Antibody variants against trafficking protein particle complex subunit 6B

The target, trafficking protein particle complex subunit 6B: MADETLFELLHMEMVSHVFDHVEEDEEDHGKHTRVLEGMGFRVGQGLIERLTKDSPSFKDDLEVMKFVCKDLWTILFNKQIDNLRTNHQGTYVLQDNRFMLLTQLSSSKQYLEEAPKFLPYTCGLVKGALSNLGINCTVSAEVAVMPACKFQVVISRT

The starting antibody Fv: VH: EVQLVESGPGLVKPSETLSLTCTVSRFSISSNDWTWIRQPPGKGLEWIGGIYGGGETDYSSWAKSRVTISVDTSKNQFSLKLSSVTAADTAVYYCARIQYDLDSASEQPRLWGQGTLVTVSS VL: DIQMTQSPSSLSASVGDRVTITCQSIKSISKAYFGWYQQKPGKAPKLLIYEGSKLQSGVPSRFSGSGSGTDFTLTISSLQPEDFATYYCAGLDFDSFRWTFGQGTKVEIK

Here is the predicted structure of the unmutated complex.
Amino acid sequence: MADETLFELLHMEMVSHVFDHVEEDEEDHGKHTRVLEGMGFRVGQGLIERLTKDSPSFKDDLEVMKFVCKDLWTILFNKQIDNLRTNHQGTYVLQDNRFMLLTQLSSSKQYLEEAPKFLPYTCGLVKGALSNLGINCTVSAEVAVMPACKFQVVISRT
Amino acid sequence: EVQLVESGPGLVKPSETLSLTCTVSRFSISSNDWTWIRQPPGKGLEWIGGIYGGGETDYSSWAKSRVTISVDTSKNQFSLKLSSVTAADTAVYYCARIQYDLDSASEQPRLWGQGTLVTVSS
Amino acid sequence: DIQMTQSPSSLSASVGDRVTITCQSIKSISKAYFGWYQQKPGKAPKLLIYEGSKLQSGVPSRFSGSGSGTDFTLTISSLQPEDFATYYCAGLDFDSFRWTFGQGTKVEIK
């Protein structure tokens, strides 16, 4: 299992590098976010493939989401998701009360404004993992109180 | 056994702020979700609001403008402040732990304190 | 805002009777966030049924819950003297993350 500090630091450097060295076109706001999401997507696909290599298929989407909340989260962040909520109609909200990739940031106004930069990679990871398991979705995240984070997963029917 | 104990003044004057504290034993306040519920004498249960272990809050629509719920992790406590009280705010106030089960993806207010009566009177 | 309405508001029944209490919500509520509570005079509420139908540990098997969506039912198959209490339903609205209690049903035993 990788050291938490190492993953945290590498992620911070990756975010900094993308924002410093990837140019955005005038008409393409959000390119940094998409680059980070793409990196996470590819890693997520590979990671979930290894984690489920010898496992039987999942019964339904809820069982997949529980695997993400328990097994994937533990491998990545050394903890489980604190709360999984669902409307049972394809929307899932994953609550992490102390999200690893935000813990190094201060709760000051300056650092709260930077929090959105630290979410896209993980959103990509989740989306990539779910895609490899046959689930097409959108993943978004928000921070209201540092270092807590909510990830919303909306499964696409089409 | 895990206990939640409400504490604070039993009498509050109109227009002042009602302030209550819930002291939690055996569970880390930052690892759980917590809530306040009240019950006016002879009436039903009324959800006030709650706080996640991470510090985010959710409030009922009537409580949003007057209520603040907060956490003190060093004392393992969470608190309720209700401003500008009137006689209508006289009630038994309960704190409770929202128990979440990740395996069933379910949650309920399961563990309740014994409640404390707060009377709003001049 | 979520509204949860219990029926009846009060009832009287004899020991051994089958008692049925209903809870109707204006919005669909997942069973995962729905429960029934018993409150005896002077006491805090006690969870009876969670996830719509699962019996909380230590609760007698004469209690059962059913229903889904907007309509939930609590049943006491054979009312006992200790079941004199007020019963509340409660549920969480997924859209707002707000809890709501029903107005309560008072059960009196004759």
């Amino acid at each position: 299992m990788a050291d938490e500090t190492l993953f945290e630091l590498l992620h911070m450097e990756m975010v900094s590098h993308v924002f410093d060295h990837v140019e955005e076109d005038e008409e393409d706001h959000g390119k940094h976010t998409r680059v980070l999401e793409g990196m996470g997507f590819r890693v997520g696909q590979g990671l979930i493939e290894r984690l489920t290599k010898d496992s039987p298929s999942f019964k339904d989407d809820l069982e997949v989401m529980k695997f993400v909340c328990k097994d994937l989260w533990t491998i990545l962040f050394n903890k489980q998701i604190d709360n999984l909520r669902t409307n049972h109609q394809g929307t899932y909200v994953l609550q992490d009360n102390r999200f690893m990739l935000l813990t190094q940031l201060s709760s000051s106004k300056q650092y709260l404004e930077e929090a959105p930069k630290f979410l896209p990679y993980t959103c990509g990871l989740v989306k990539g993992a779910l895609s490899n398991l046959g689930i097409n979705c959108t993943v978004s995240a928000e921070v209201a109180v540092m270092p807590a984070c909510k990830f919303q997963v909306v499964i696409s029917r089409t | 056994e895990v206990q939640l104990v409400e504490s604070g003044p039993g009498l509050v004057k109109p227009s002042e702020t009602l302030s209550l504290t819930c002291t939690v034993s055996r569970f880390s306040i930052s690892s759980n979700d917590w809530t306040w519920i009240r019950q006016p004498p002879g009436k039903g249960l009324e959800w006030i609001g709650g706080i996640y272990g991470g510090g985010e809050t959710d409030y009922s629509s009537w409580a949003k403008s007057r209520v603040t719920i907060s956490v003190d992790t060093s004392k393992n406590q969470f608190s309720l402040k209700l401003s500008s009280v009137t006689a209508a705010d006289t009630a038994v106030y309960y704190c409770a732990r929202i128990q979440y089960d990740l395996d069933s993806a379910s949650e309920q207010p399961r563990l309740w304190g014994q409640g404390t009566l707060v009377t709003v009177s001049s | 805002d979520i509204q949860m309405t219990q029926s009846p508001s009060s009832l009287s029944a004899s020991v051994g009777d089958r008692v049925t209490i209903t809870c109707q919500s204006i919005k669909s509520i997942s069973k995962a966030y729905f429960g029934w509570y018993q409150q005896k005079p002077g006491k805090a509420p006690k969870l009876l049924i969670y996830e719509g139908s699962k019996l909380q540990s230590g609760v007698p098997s004469r209690f059962s819950g059913s229903g889904s969506g907007t309509d939930f039912t609590l049943t006491i198959s054979s009312l006992q003297p200790e079941d004199f209490a007020t019963y509340y339903c409660a549920g969480l609205d997924f859209d707002s993350f707000r809890w709501t209690f029903g107005q309560g049903t008072k059960v009196e035993i004759k």

The site spans a strand from Asp82 to Thr86, the loop bearing Asn87 and His88, a helix carrying Lys66, Cys69 and Lys70, and a patch around Gln95, Asn97, Ala144 and Lys150. Antibody residues are marked HC (heavy chain) or LC (light chain) and numbered sequentially along each chain; unmarked residues are the target's. All structures and binding effects here are predicted by computation, not measured. Each variant is built on and compared with the baseline, the best design up to that point.

Variant 1. Does combining HC Gly55Glu with LC Leu92Asn tend to improve or spoil binding? Prediction: It tends to spoil it badly. HC Glu55 leans on Val145, which the glycine only grazed, and LC Asn92 hydrogen-bonds to Arg85 where leucine packed. HC Tyr52 loses its hold on Arg85, and LC Phe97 leaves Val93. The pair may unsettle the packing around Arg85, and both are dropped.

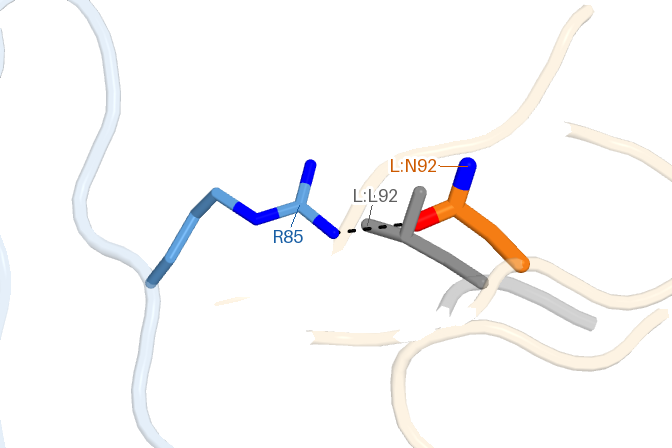
LC Leu92Asn beside Arg85, with the old side chain gray, the new one orange and target residues blue. These views use one predicted model apiece and draw its polar contacts as dashes; the text counts only contacts that most of the models share.

Variant 2. Is the interaction likely to be reinforced by HC Tyr100Met, HC Leu102Gln, HC Asp103Ser and LC Ser30Asn? Prediction: No, likely undermined. HC Met100 still rests on Asn83, but HC Gln102 gives up leucine's packing against Cys69, Lys70 and Gln80, and neutral HC Ser103 loses the salt bridge to Lys70. LC Asn30 trades a hydrogen bond to His88 for packing. A looser grip on the helix is one plausible cause. The baseline stays.

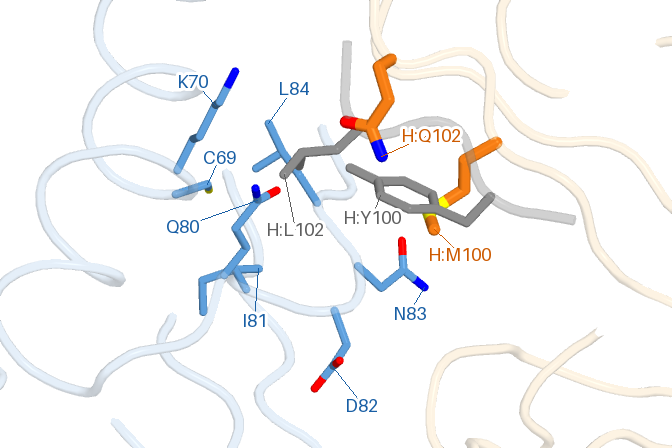
HC Leu102Gln and HC Tyr100Met with Cys69, Lys70 and the stretch from Gln80 to Leu84.

Variant 3. Would HC Tyr52Asp leave the antibody binding any differently from the baseline? Prediction: Yes, more strongly. This CDR-H2 tyrosine packed against and hydrogen-bonded to Arg85; aspartate instead forms a salt bridge with Lys150. HC Asp33 now pairs with Arg85, and the HC Gly54 backbone bonds to Asn97. A small acid appears to suit this basic patch better than a bulky ring. The replacement enters the baseline.

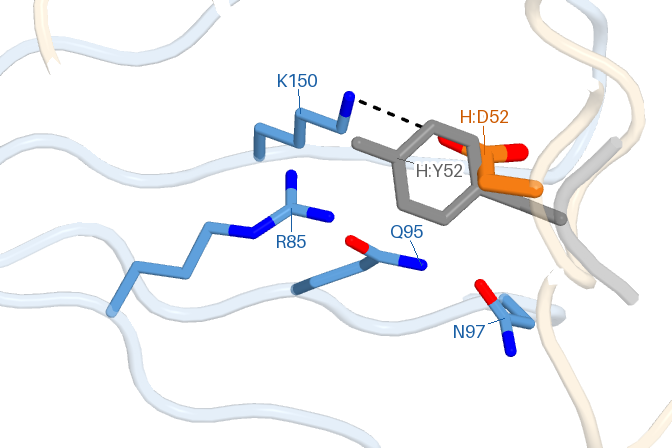
HC Tyr52Asp among Arg85, Gln95, Asn97 and Lys150.

Variant 4. Do HC Leu102Tyr and LC Phe97Tyr compromise binding? Prediction: No, they roughly match the baseline. HC Tyr102 keeps Cys69 and Lys70, exchanging contact with Asn83 and Leu84 for packing and a hydrogen bond to the Ile81 backbone. LC Tyr97 lies against Arg85 as phenylalanine did. Both positions seem to have room for tyrosine, but neither replacement is kept.

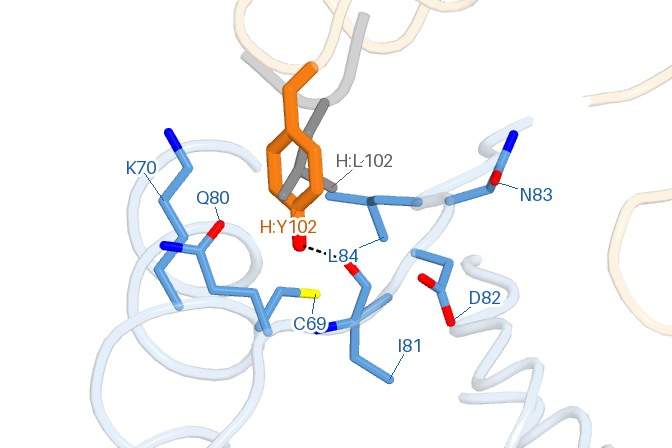
HC Leu102Tyr near Cys69, Lys70, Ile81, Asn83 and Leu84.

Variant 5. Does the variant with HC Asp52His, HC Gly53Asn, HC Gly54Ala and HC Ala105Ile retain less affinity than the baseline? Prediction: Yes, far less. HC His52 loses the Lys150 salt bridge. HC Asn53 gains a hydrogen bond to Asn97, while HC Ala54 loses the backbone bond to it. HC Ile105 extends from Leu84 to Leu62 and Lys66, yet that added packing may not offset the disturbance in CDR-H2. All are discarded.

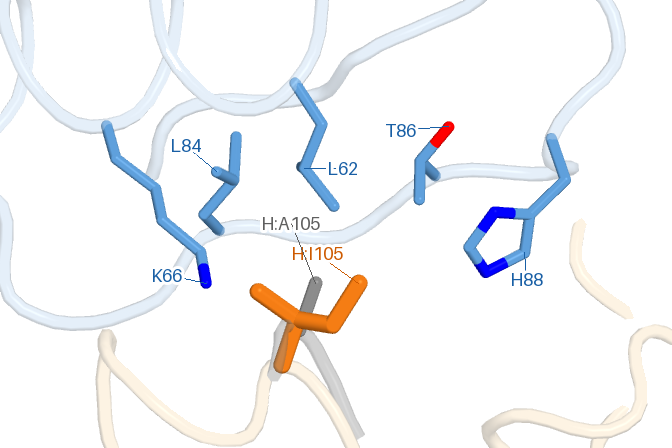
HC Ala105Ile with Leu62, Lys66 and Leu84.

Variant 6. Do HC Gly55Ala, HC Glu56Phe, HC Tyr100Phe and LC Tyr33Phe together help or harm binding? Prediction: They harm it greatly. HC Ala55 meets Val145, and HC Phe56 spreads across Gln95, Ala144 and their neighbors but cannot form glutamate's salt bridge with Lys150. HC Phe100 shifts from Asp82 and Asn83 to Leu84, and LC Phe33 loses Arg85 and the bond to the Thr86 backbone. Broad packing seems a poor substitute for these polar contacts. The baseline is unchanged.

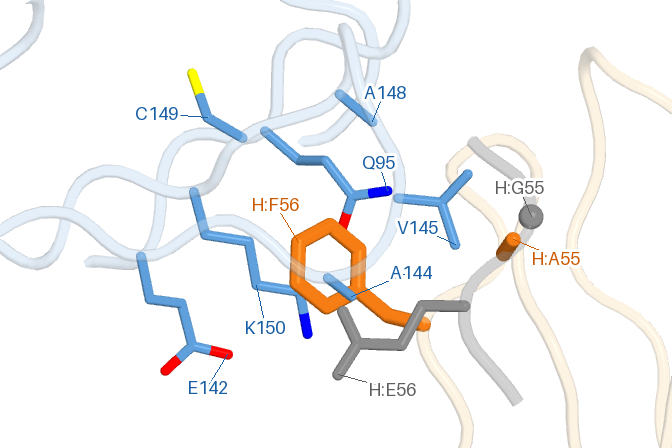
HC Glu56Phe and HC Gly55Ala near Gln95, Ala144, Val145 and Lys150.

Variant 7. Are HC Gly53Asn, HC Gly54Val, HC Asp103Glu and LC Ser30Ala likely to reinforce the interaction? Prediction: No, they likely undermine it severely. HC Glu103 preserves aspartate's bonds to Lys66 and Lys70, and LC Ala30 settles against His88. HC Asn53 bonds to Asn97, but HC Val54 replaces glycine's backbone bond with packing, and HC Asp52 loses Lys150. Suspicion again falls on CDR-H2, though no replacement is isolated. None is kept.

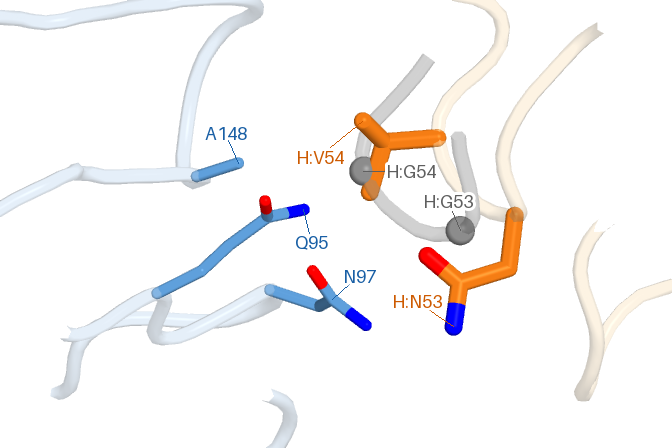
HC Gly54Val and HC Gly53Asn beside Gln95, Asn97 and Ala148.

Variant 8. Would HC Gly54Phe with LC Phe94Met change how the antibody binds? Prediction: Yes, it would bind much more weakly. HC Phe54 covers the patch around Ala144 and Lys150 but loses the backbone bond to Asn97, and HC Glu56 leaves Ala144. In CDR-L3, LC Met94 keeps Arg85, Thr86 and Asn87 but misses Thr91 and Val93, which the ring reached. Either change could be costly, and both are dropped.

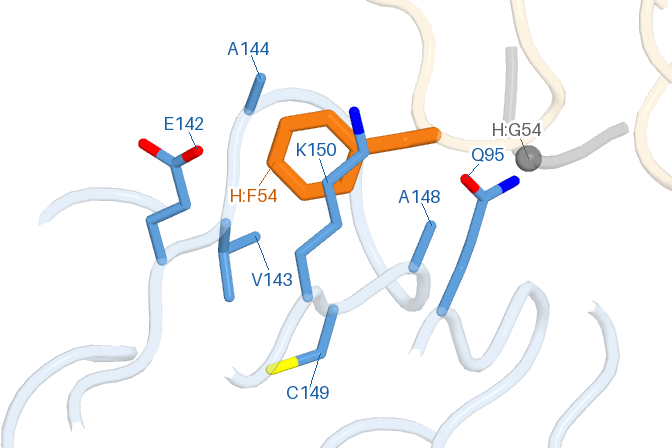
HC Gly54Phe against Gln95, Ala144, Ala148 and Lys150.

Variant 9. Do LC Ser30Val and LC Ala32Asn compromise binding relative to the baseline? Prediction: No, they improve it. Both CDR-L1 positions only brushed His88 before. Now LC Val30 packs against Asn87, and LC Asn32 rests on His88 and hydrogen-bonds to it. The pair probably secures a loosely held edge of the site, and both are carried forward.

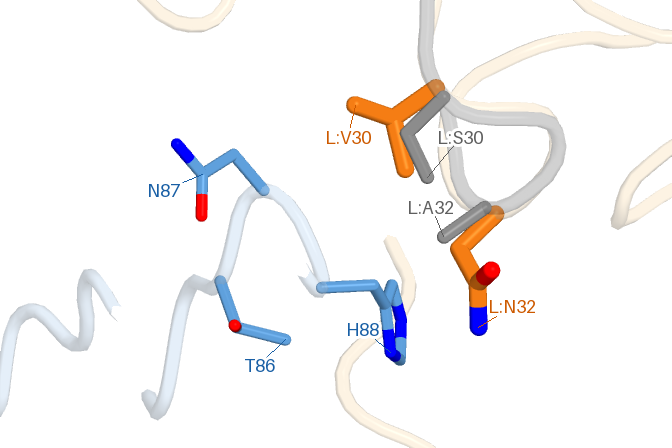
LC Ser30Val and LC Ala32Asn next to Thr86, Asn87 and His88.

Variant 10. Does the variant with HC Thr57Ile and LC Phe97Leu retain less affinity? Prediction: No, it retains about the same. HC position 57 makes no lasting target contact with either side chain. LC Leu97 stays on Arg85 but falls short of Val93, a contact that seems dispensable for this position. The baseline stands.

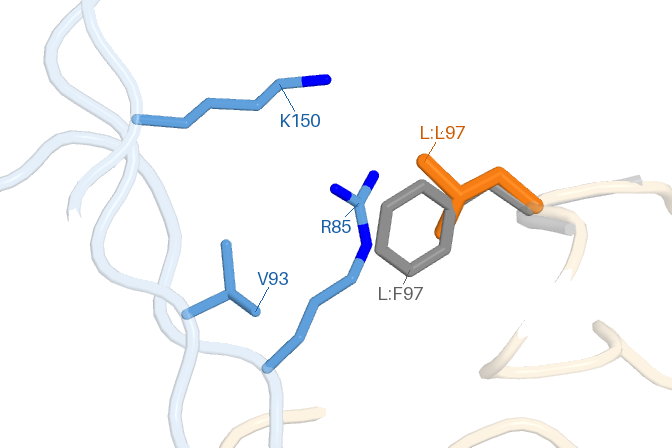
LC Phe97Leu with Arg85, Val93 and Lys150.

Variant 11. Do HC Ser31Arg, HC Gly53Asn, HC Leu102Thr and LC Leu92Phe tend to improve or spoil binding? Prediction: They tend to spoil it markedly. HC Arg31 finds no steady partner, LC Phe92 skims Arg85 as leucine did, and HC Asn53 bonds to Gln95 and Asn97. HC Thr102 gains a backbone bond to Lys66 but abandons leucine's packing on Cys69, Lys70, Asn83 and Leu84, while HC Asp103 loses its salt bridge. As in variant 2, losing the helix contacts may contribute. The set is discarded.

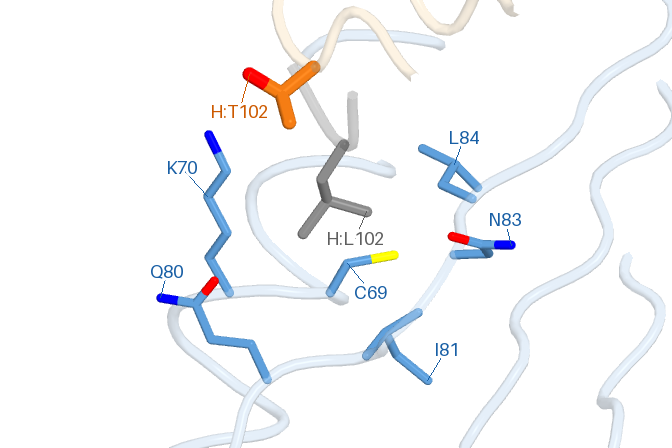
HC Leu102Thr near Cys69, Lys70, Asn83 and Leu84.

Variant 12. Is the interaction likely to be reinforced by LC Tyr33Phe? Prediction: No, likely undermined. The ring still lies against Arg85, but without its hydroxyl it cannot bond to the Thr86 backbone. Because this is the only replacement, that hydrogen bond is the probable explanation. Tyrosine stays.

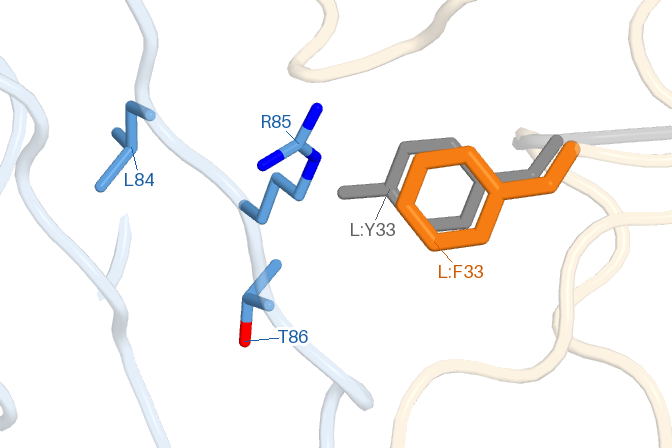
LC Tyr33Phe alongside Leu84, Arg85 and Thr86.

Variant 13. Would LC Phe97Leu alone leave the antibody binding any differently? Prediction: No, essentially no differently. Leucine again keeps Arg85 and gives up Val93, suggesting that an aliphatic side chain serves as well as a ring here. The baseline is retained.

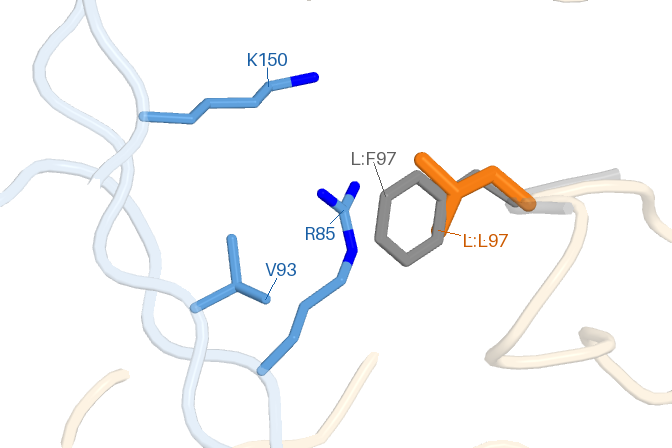
LC Phe97Leu beside Arg85, Val93 and Lys150.

Variant 14. Does HC Gly54Phe alone compromise binding? Prediction: Yes, severely. The ring packs against Asn97 and Ala148, but the backbone bond to Asn97 disappears, as it did with alanine and valine. Glycine's small size and flexibility probably let the loop make that bond. Glycine stays.

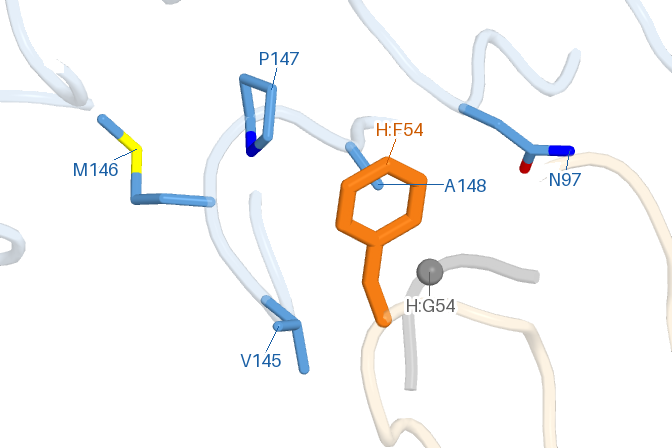
HC Gly54Phe near Asn97 and Ala148, with the old antibody laid onto the new pose.

Variant 15. Does the variant with HC Ser31Asp, HC Tyr100Val, HC Pro109Ile and LC Phe97Leu retain less affinity than the baseline? Prediction: No, it holds more. HC positions 31 and 109 have no steady target contact before or after, HC Val100 keeps tyrosine's contact with Asn83, and LC Leu97 keeps Arg85 but not Val93. HC Asp52 switches from Lys150 to a hydrogen bond with Gln95, and HC Asp33 loses Arg85. These contacts do not explain the gain. All four replacements are kept.

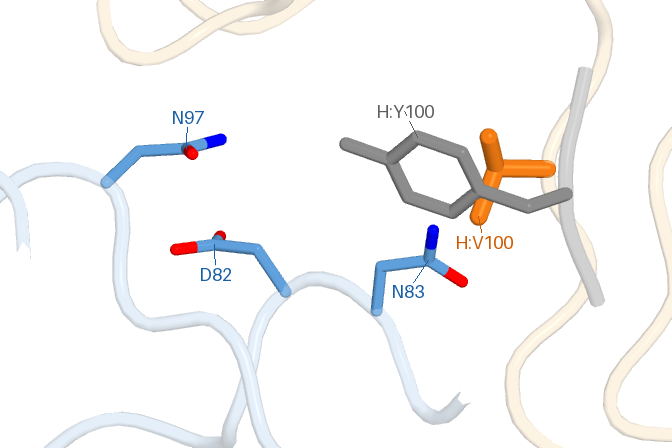
HC Tyr100Val with Asp82, Asn83 and Asn97.

Variant 15 is the best design overall, predicted to bind far better than the start. It carries HC Ser31Asp, HC Tyr52Asp, HC Tyr100Val, HC Pro109Ile, LC Ser30Val, LC Ala32Asn and LC Phe97Leu.

Its sequence: VH: EVQLVESGPGLVKPSETLSLTCTVSRFSISDNDWTWIRQPPGKGLEWIGGIDGGGETDYSSWAKSRVTISVDTSKNQFSLKLSSVTAADTAVYYCARIQVDLDSASEQIRLWGQGTLVTVSS VL: DIQMTQSPSSLSASVGDRVTITCQSIKSIVKNYFGWYQQKPGKAPKLLIYEGSKLQSGVPSRFSGSGSGTDFTLTISSLQPEDFATYYCAGLDFDSLRWTFGQGTKVEIK

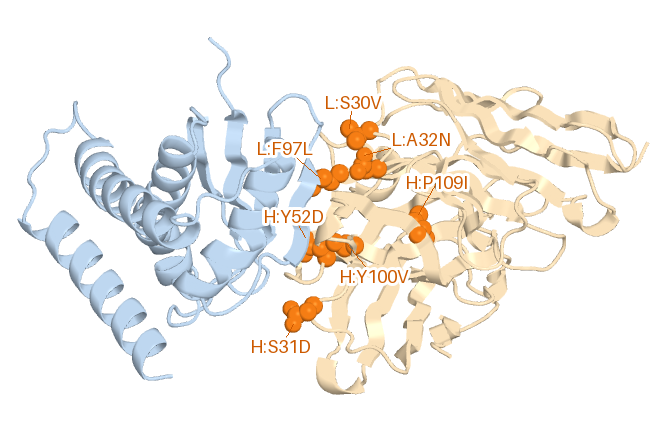
The final complex, with the target pale blue, the antibody pale orange and side chains that differ from the start as orange spheres.

The predictions favor acidic side chains facing this target's basic residues: HC Glu107 at Arg85, HC Asp103 at Lys70 and HC Glu56 at Lys150, with HC Asp52 near Gln95 and Lys150. They favor glycine at HC 54 for its backbone bond to Asn97, and tyrosine at LC 33 for its bond to Thr86. A sizeable hydrophobic side chain at HC 102 covers Cys69 and Lys70, LC Phe94 covers the stretch from Arg85 to Thr91, and LC Val30 and LC Asn32 together engage Asn87 and His88. LC 97 tolerates either a ring or leucine.

The clearest things to avoid are bulk at HC 54 and loss of the LC Tyr33 hydroxyl. Replacing HC Gly53 or HC Gly55, neutralizing the interface acids, or putting glutamine or threonine at HC 102 also accompanies weaker predicted binding, though only in combination with other replacements.